A phenylalanine on one helix of the target, a DUF3227 domain-containing protein from a Candidatus Bathyarchaeota archaeon, stands out in a site rich in aliphatic side chains. A 77-residue minibinder was varied against this site, with each round applied to the best design so far, called the template. Every structure and reported effect rests on computational prediction, not measurement.

Target sequence: MINAVEKGEGWNAFFVEVVDETLKQILKEDGAKVIYEFLENHSCLKLEEISDKPEVFSASLEMLMASAARVIEQMILKKLYSELGLKFEEKKGCGFPDYIKELRKSAVDKE

Starting binder: MPPVTEEVIERLAENVIERLRAMRRGGPDEEEAAAVEIAVTIFINLVFLSMRNGRRNSRRTRRRLARLLRRVLRAAR

In silico complex, binder last:
């Protein structure tokens, strides 16, 4: 875990690293670039901002890849929870932004 | 400004086609098949979004995108 939680910059770097690893695992380098170009050009969302706006990130993925967005989001969540030593459990009515907010809160509370 | 350039769409298509062909030759790998299915979905959505911008697309661009789509779909059969 990178020096997360202070000022939020460590959290964003950690989140971005997990997202980047997940996207490259599934789509390889060229595919990940497609996602980043879409986020920046369509949603005006820079990579360094995605952890602050998880709802925009999630909505953008859904626009780009429809139901496949959920698969990628679940892979990201499982890796985030695992890297923090937590167990990912799906909850009714929770979406990607809700889990990201929970993770950020949990990381702060444990420290 | 278009969300993704034609050049990037073409590179994604070529990547997807090669991965589909490799799976046919080497047999199914469940993890790779799932990843490629996601990549195919992304590619199709990108072509759809690009073609909806008809005012900004030339006839040549639309024909090029249609050819890429057919190539991907043939490789996926």
């Amino acid at each position: 875990m990178i020096n997360a939680v202070e000022k939020g910059e460590g959290w964003n770097a950690f989140f971005v690293e997990v997202v980047d690893e997940t996207l490259k695992q599934i789509l390889k380098e060229d595919g990940a670039k497609v996602i980043y170009e879409f986020l920046e050009n369509h949603s005006c969302l820079k990579l360094e901002e995605i952890s602050d706006k998880p709802e925009v990130f999630s909505a953008s993925l859904e626009m780009l890849m429809a139901s496949a967005a959920r698969v990628i989001e679940q892979m990201i969540l499982k890796k985030l929870y695992s890297e923090l030593g937590l167990k990912f459990e799906e909850k009714k009515g929770c979406g990607f932004p809700d889990y990201i907010k929970e993770l950020r809160k949990s990381a702060v509370d444990k420290e | 400004m278009p969300p993704v350039t034609e050049e990037v769409i073409e590179r994604l298509a070529e990547n997807v086609i090669e991965r589909l062909r490799a799976m046919r030759r080497g047999g199914p790998d469940e993890e790779e098949a799932a990843a490629v299915e996601i990549a195919v979905t992304i590619f199709i959505n990108l072509v759809f979004l690009s073609m909806r911008n008809g005012r900004r697309n030339s006839r040549r661009t639309r024909r090029r995108l249609a050819r890429l789509l057919r190539r991907v779909l043939r490789a996926a059969r």

At the start, the binder's N-terminal loop lay against that phenylalanine, target Phe38. Binder helix 1 reached target Val34 and Lys28, while helix 2 covered a hydrophobic patch including target Ile26, Leu27, Leu64 and Met65.

## Round 1: position 11

Changing Arg11 to Tyr in binder helix 1 made the design rank lower. Arginine had only grazed target Asp30, and the variant could not be placed reliably on the target. Losing a positive charge near that carboxylate may have mattered, but so faint a contact explains little.

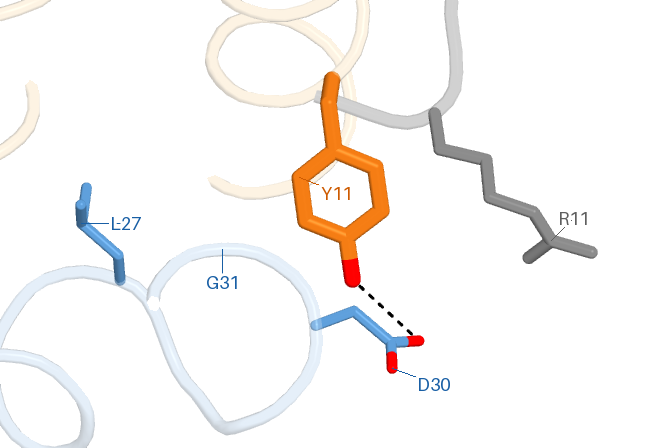
Binder Arg11 to Tyr, with the old side chain in gray, the new one in orange, and target Leu27, Asp30 and Gly31 in blue. Dashes in these pictures mark polar contacts in a single prediction; the description keeps to bonds found in a majority of the models.

## Round 2: position 31

With Glu31 to Ala in helix 2, the binder was predicted to bind more weakly, so the starting design remained the template. Glutamate had made marginal contact with target Gln25, and the alanine variant had no dependable pose, leaving the cause unclear.

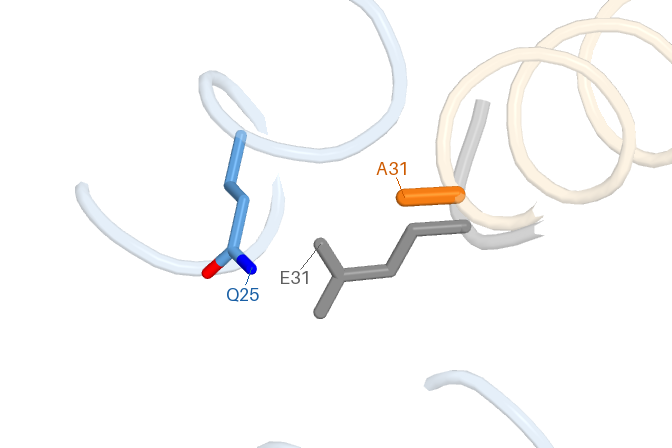
Binder Glu31 to Ala beside target Gln25.

## Round 3: positions 3 and 8

Pro3 to Thr in the binder's N-terminal loop, together with Val8 to Arg in helix 1, ranked far higher, and both entered the template. Threonine kept proline's packing against target Phe38 and its backbone hydrogen bond to Asn41, and also reached His42. Where valine had touched only target Val34, arginine lay along Lys33, Val34 and Glu37, forming a salt bridge with Glu37.

That pairing plausibly outweighed the nearby positive charge of target Lys33. Elsewhere, binder Val4 gained contact with target Val34, and binder Asn15 hydrogen-bonded to target Asp30. This round alone could not divide the credit between the substitutions.

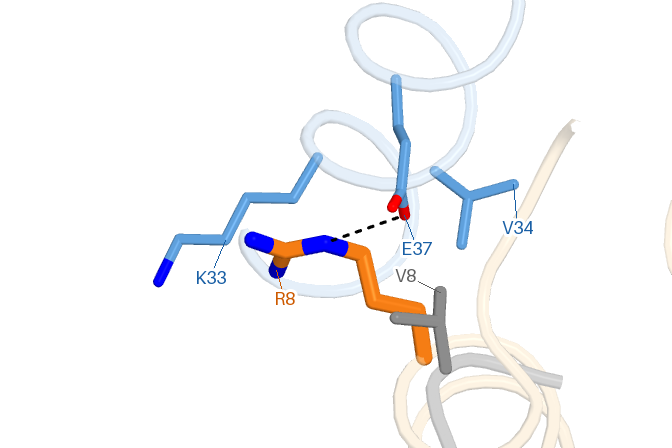
Binder Val8 to Arg with target Lys33, Val34 and Glu37.

## Round 4: position 39

Ala39 to Trp in binder helix 2 ranked lower and was dropped. Alanine had scarcely reached target Leu27, whereas the indole pressed against Leu27, Asp30 and Gly31. However, target Ile26 lost both its backbone hydrogen bond from binder Arg19 and its packing with binder Ile38. The bulky ring seems to have made its contacts at its neighbors' expense.

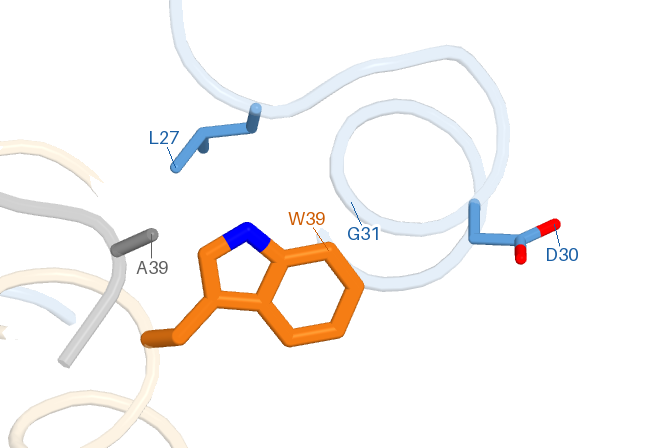
Binder Ala39 to Trp with target Leu27, Asp30 and Gly31.

## Round 5: position 31

The substitution Glu31 to Leu in helix 2 gave a binder predicted to bind more tightly, which became the template. Neither side chain held a consistent contact with the target. Binder Ile38 gained target Leu27 and Met65 and lost Val71, while the hydrogen bond from binder Asn15 to target Asp30 disappeared.

The benefit was probably indirect. Charge removal alone is a doubtful explanation, since alanine here had ranked lower, although on an earlier template.

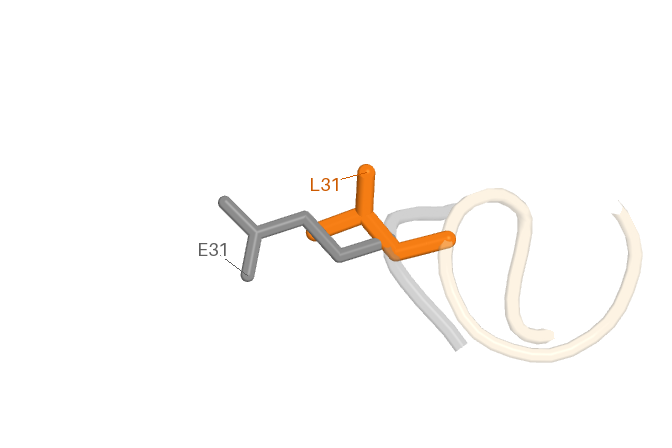
Binder Glu31 to Leu, with no target residue close enough to draw.

## Round 6: position 15

Asn15 to Phe in binder helix 1 ranked below the template. The ring packed against target Leu27 and Lys28, which asparagine had only brushed. One turn along, binder Arg19 lost its hydrogen bond to the target Ile26 backbone and its packing against Lys28. As in round 4, new aromatic contact apparently did not repay the disturbance to Arg19.

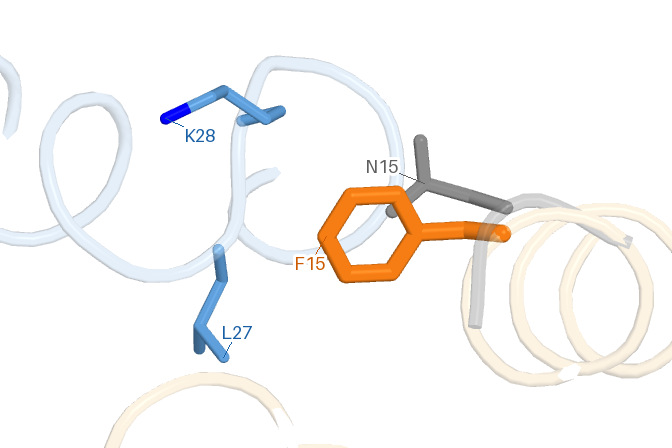
Binder Asn15 to Phe next to target Leu27 and Lys28.

## Round 7: position 8

After Arg8 to Tyr in helix 1, the binder was predicted to bind far more weakly. No trustworthy pose emerged for the variant. Arginine had packed against target Lys33 and Val34 while pairing with Glu37, and although tyrosine offers ample packing surface, it cannot supply that charge.

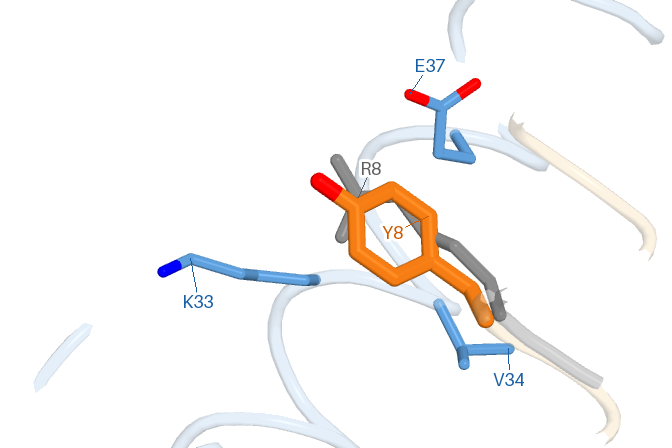
Binder Arg8 to Tyr with target Lys33, Val34 and Glu37.

## Round 8: position 8

Arg8 to Val, which restored the binder's starting residue, ranked far lower. The variant's placement was uncertain, but valine is too short and uncharged to replace the salt bridge with target Glu37. This reversal showed that the template depended on Arg8 even with Thr3 present. Taken with the tyrosine result, it suggests a need for both reach and positive charge.

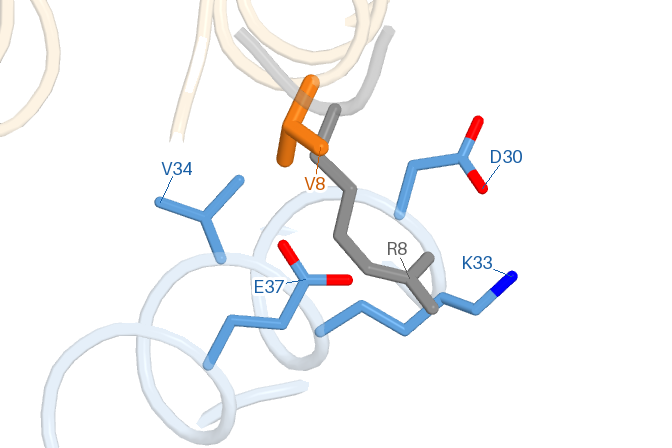
Binder Arg8 to Val with target Asp30, Lys33, Val34 and Glu37.

## Round 9: positions 12 and 19

Leu12 to Ala and Arg19 to Tyr, both in binder helix 1, together ranked far lower. In the template, leucine rested on target Val34, while arginine hydrogen-bonded to the backbone of target Ile26 and lay against Lys28 despite their like charges. The variant had no reliable binding arrangement, and either substitution could have been responsible.

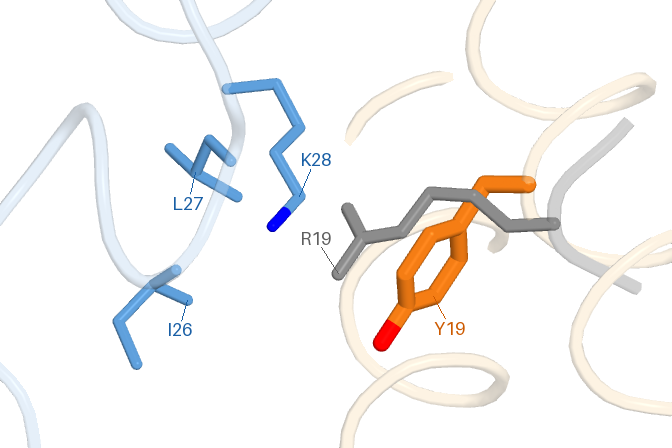
Binder Arg19 to Tyr near target Ile26, Leu27 and Lys28, with the variant laid onto the template's pose.

## Round 10: position 46

Leu46 to Phe in helix 2 left the binder predicted to bind much more weakly. The ring met the same target residues as leucine, Val34 and Leu64, but binder Thr3 lost its hold on target Phe38, Asn41 and His42. New contacts from binder Thr5 to target Glu37 and from binder Leu12 to target Gly31 did not compensate. The larger side chain may have shifted the binder enough to dislodge its N-terminal end.

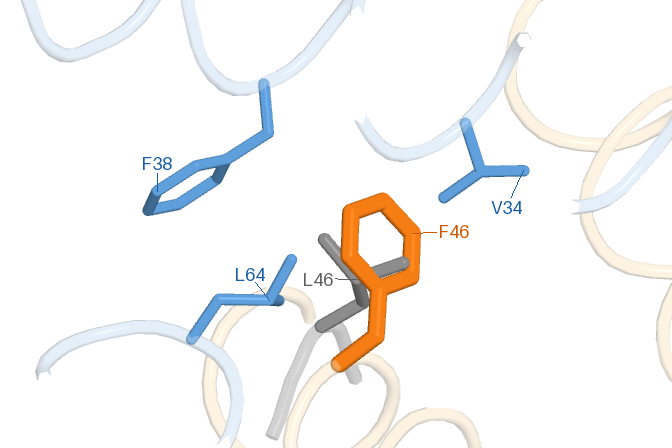
Binder Leu46 to Phe among target Val34, Phe38 and Leu64.

## Round 11: positions 3 and 5

Combining Thr3 to Tyr with Thr5 to Asn in the binder's N-terminal loop lowered the ranking. Tyrosine retained the contacts of Thr3 and added packing against target Asn41. Asparagine made a backbone hydrogen bond to target Glu37, which Thr5 had hardly touched, and binder Val4 also reached Glu37. Binder Ile38 lost target Leu27, but the contacts offer no clear reason for the decline.

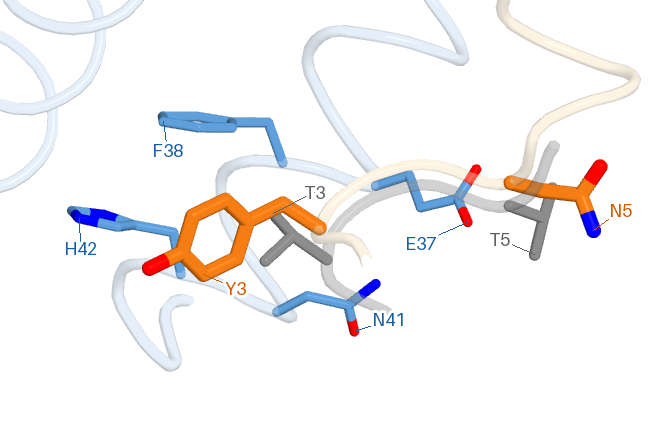
Binder Thr3 to Tyr and Thr5 to Asn with target Glu37, Phe38, Asn41 and His42.

## Round 12: positions 19 and 38

A binder carrying Arg19 to Met in helix 1 and Ile38 to Val in helix 2 was predicted to bind more weakly. Methionine, whose side chain cannot donate a hydrogen bond, merely skimmed target Ile26 and no longer met Lys28. Valine touched target Leu27 and Ile72, where isoleucine had covered Leu27, Met65 and Ala68. Binder Leu49 also lost target Phe38. Either the missing hydrogen bond or the altered packing could account for the result.

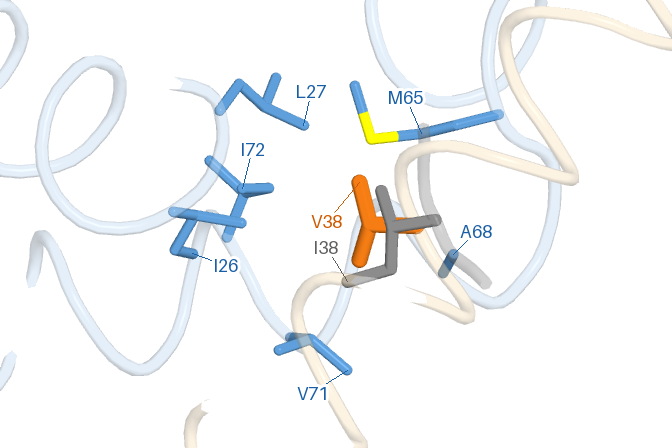
Binder Ile38 to Val with target Ile26, Leu27, Met65, Ala68, Val71 and Ile72.

## Round 13: positions 12 and 19

Leu12 to Ala, now paired with Arg19 to Lys in binder helix 1, ranked far lower. The complex could not be modelled with confidence, so keeping a positive charge at position 19 was not enough. The substitution shared with round 9 casts suspicion on lost packing between binder Leu12 and target Val34, though it was never tested alone.

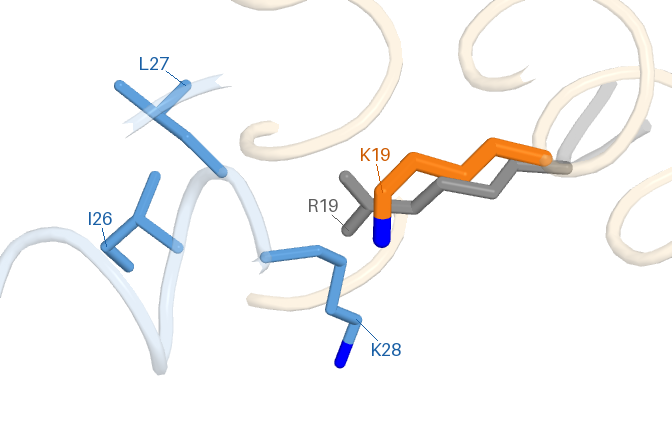
Binder Arg19 to Lys near target Ile26, Leu27 and Lys28, with the variant superposed on the template's pose.

## Round 14: position 42

Ile42 to Leu in binder helix 2 ranked higher and was carried into the template. Leucine kept the contacts with target Leu27, Leu64 and Met65 and extended to Val34 and Ile35. Moving the branch point away from the backbone probably let the same volume fit this hydrophobic patch better. Meanwhile, binder Ile38 traded target Leu27 and Met65 for Val71, and binder Leu49 left target Phe38.

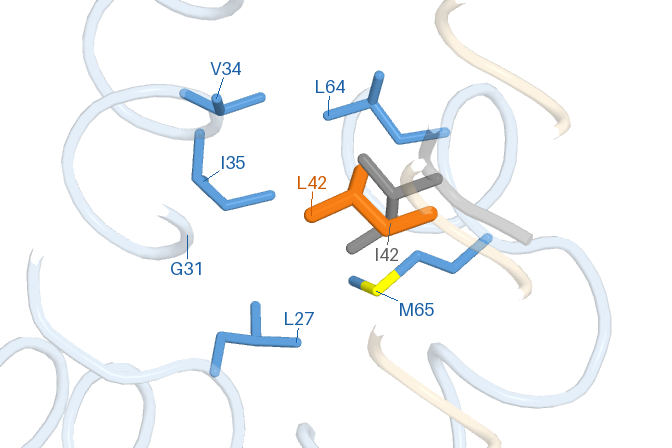
Binder Ile42 to Leu among target Leu27, Gly31, Val34, Ile35, Leu64 and Met65.

## Round 15: position 15

Asn15 to Gln in binder helix 1 left the ranking about the same and was not kept. The longer amide still lay against target Lys28 and added a hydrogen bond to the Leu27 backbone. Such a bond may gain little when it replaces one made with water.

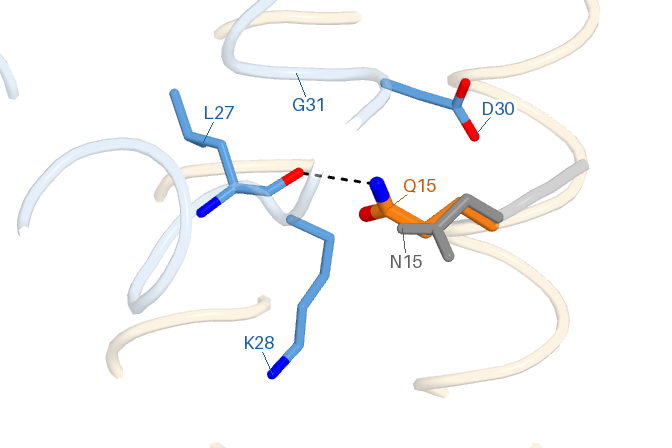
Binder Asn15 to Gln with target Leu27, Lys28, Asp30 and Gly31.

## Round 16: position 55

With Arg55 to Gly in a binder loop, predicted binding was essentially unchanged, and the template stood. Neither residue engaged the target consistently, which fits the lack of effect.

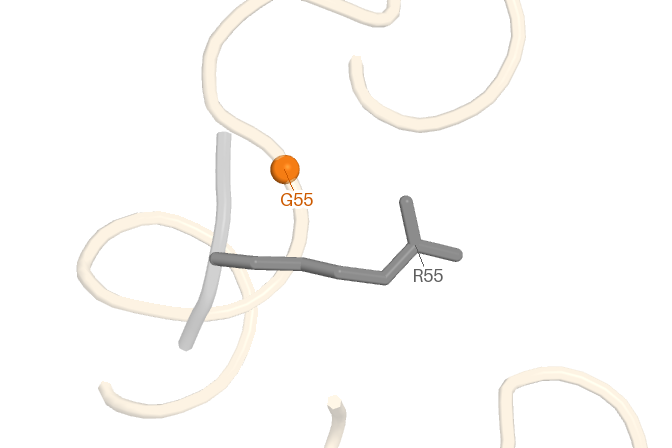
Binder Arg55 to Gly, with the old binder laid onto the new pose and no target residue near enough to draw.

## Round 17: position 48

Phe48 to Arg in binder helix 2 ranked about level with the template and was not adopted. Neither the ring nor the charged side chain made lasting contact with the target, probably explaining why so large a chemical change mattered little.

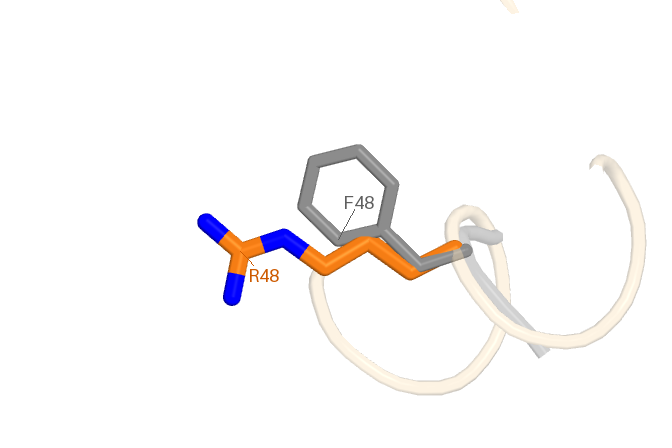
Binder Phe48 to Arg, with no target residue within drawing range.

## The resulting design

The best design came from round 14 and carried Pro3 to Thr, Val8 to Arg, Glu31 to Leu and Ile42 to Leu. It ranked far higher than the start, and its interface was predicted with confidence.

Final binder: MPTVTEERIERLAENVIERLRAMRRGGPDELEAAAVEIAVTLFINLVFLSMRNGRRNSRRTRRRLARLLRRVLRAAR

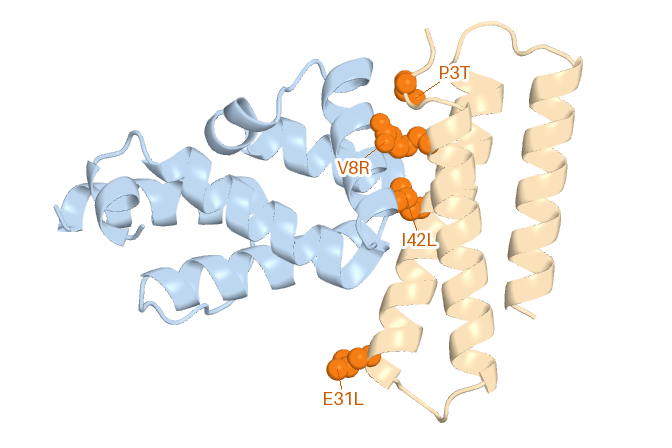
The whole final complex, with the target in pale blue, the binder in pale orange, and side chains that differ from the start as orange spheres.

The predictions favored aliphatic side chains on binder helix 2: leucine at 42 between target Leu27, Val34, Ile35, Leu64 and Met65, flanked by binder Ile38 and Leu46. Leucine at binder position 31 helped without steady contact. On helix 1, the clearest preference was for arginine at 8, paired with target Glu37. Binder Leu12 on target Val34, binder Arg19 at the target Ile26 backbone and binder Thr3 against target Phe38 also appeared worth keeping, though each was changed only alongside another residue.

The predictions disfavored replacing Arg8 with tyrosine or valine, and shortening Leu12 while changing Arg19. They also argued against aromatic rings at binder positions 11, 15, 39 and 46. At the last three, the ring found something to pack against, but established contacts elsewhere were lost.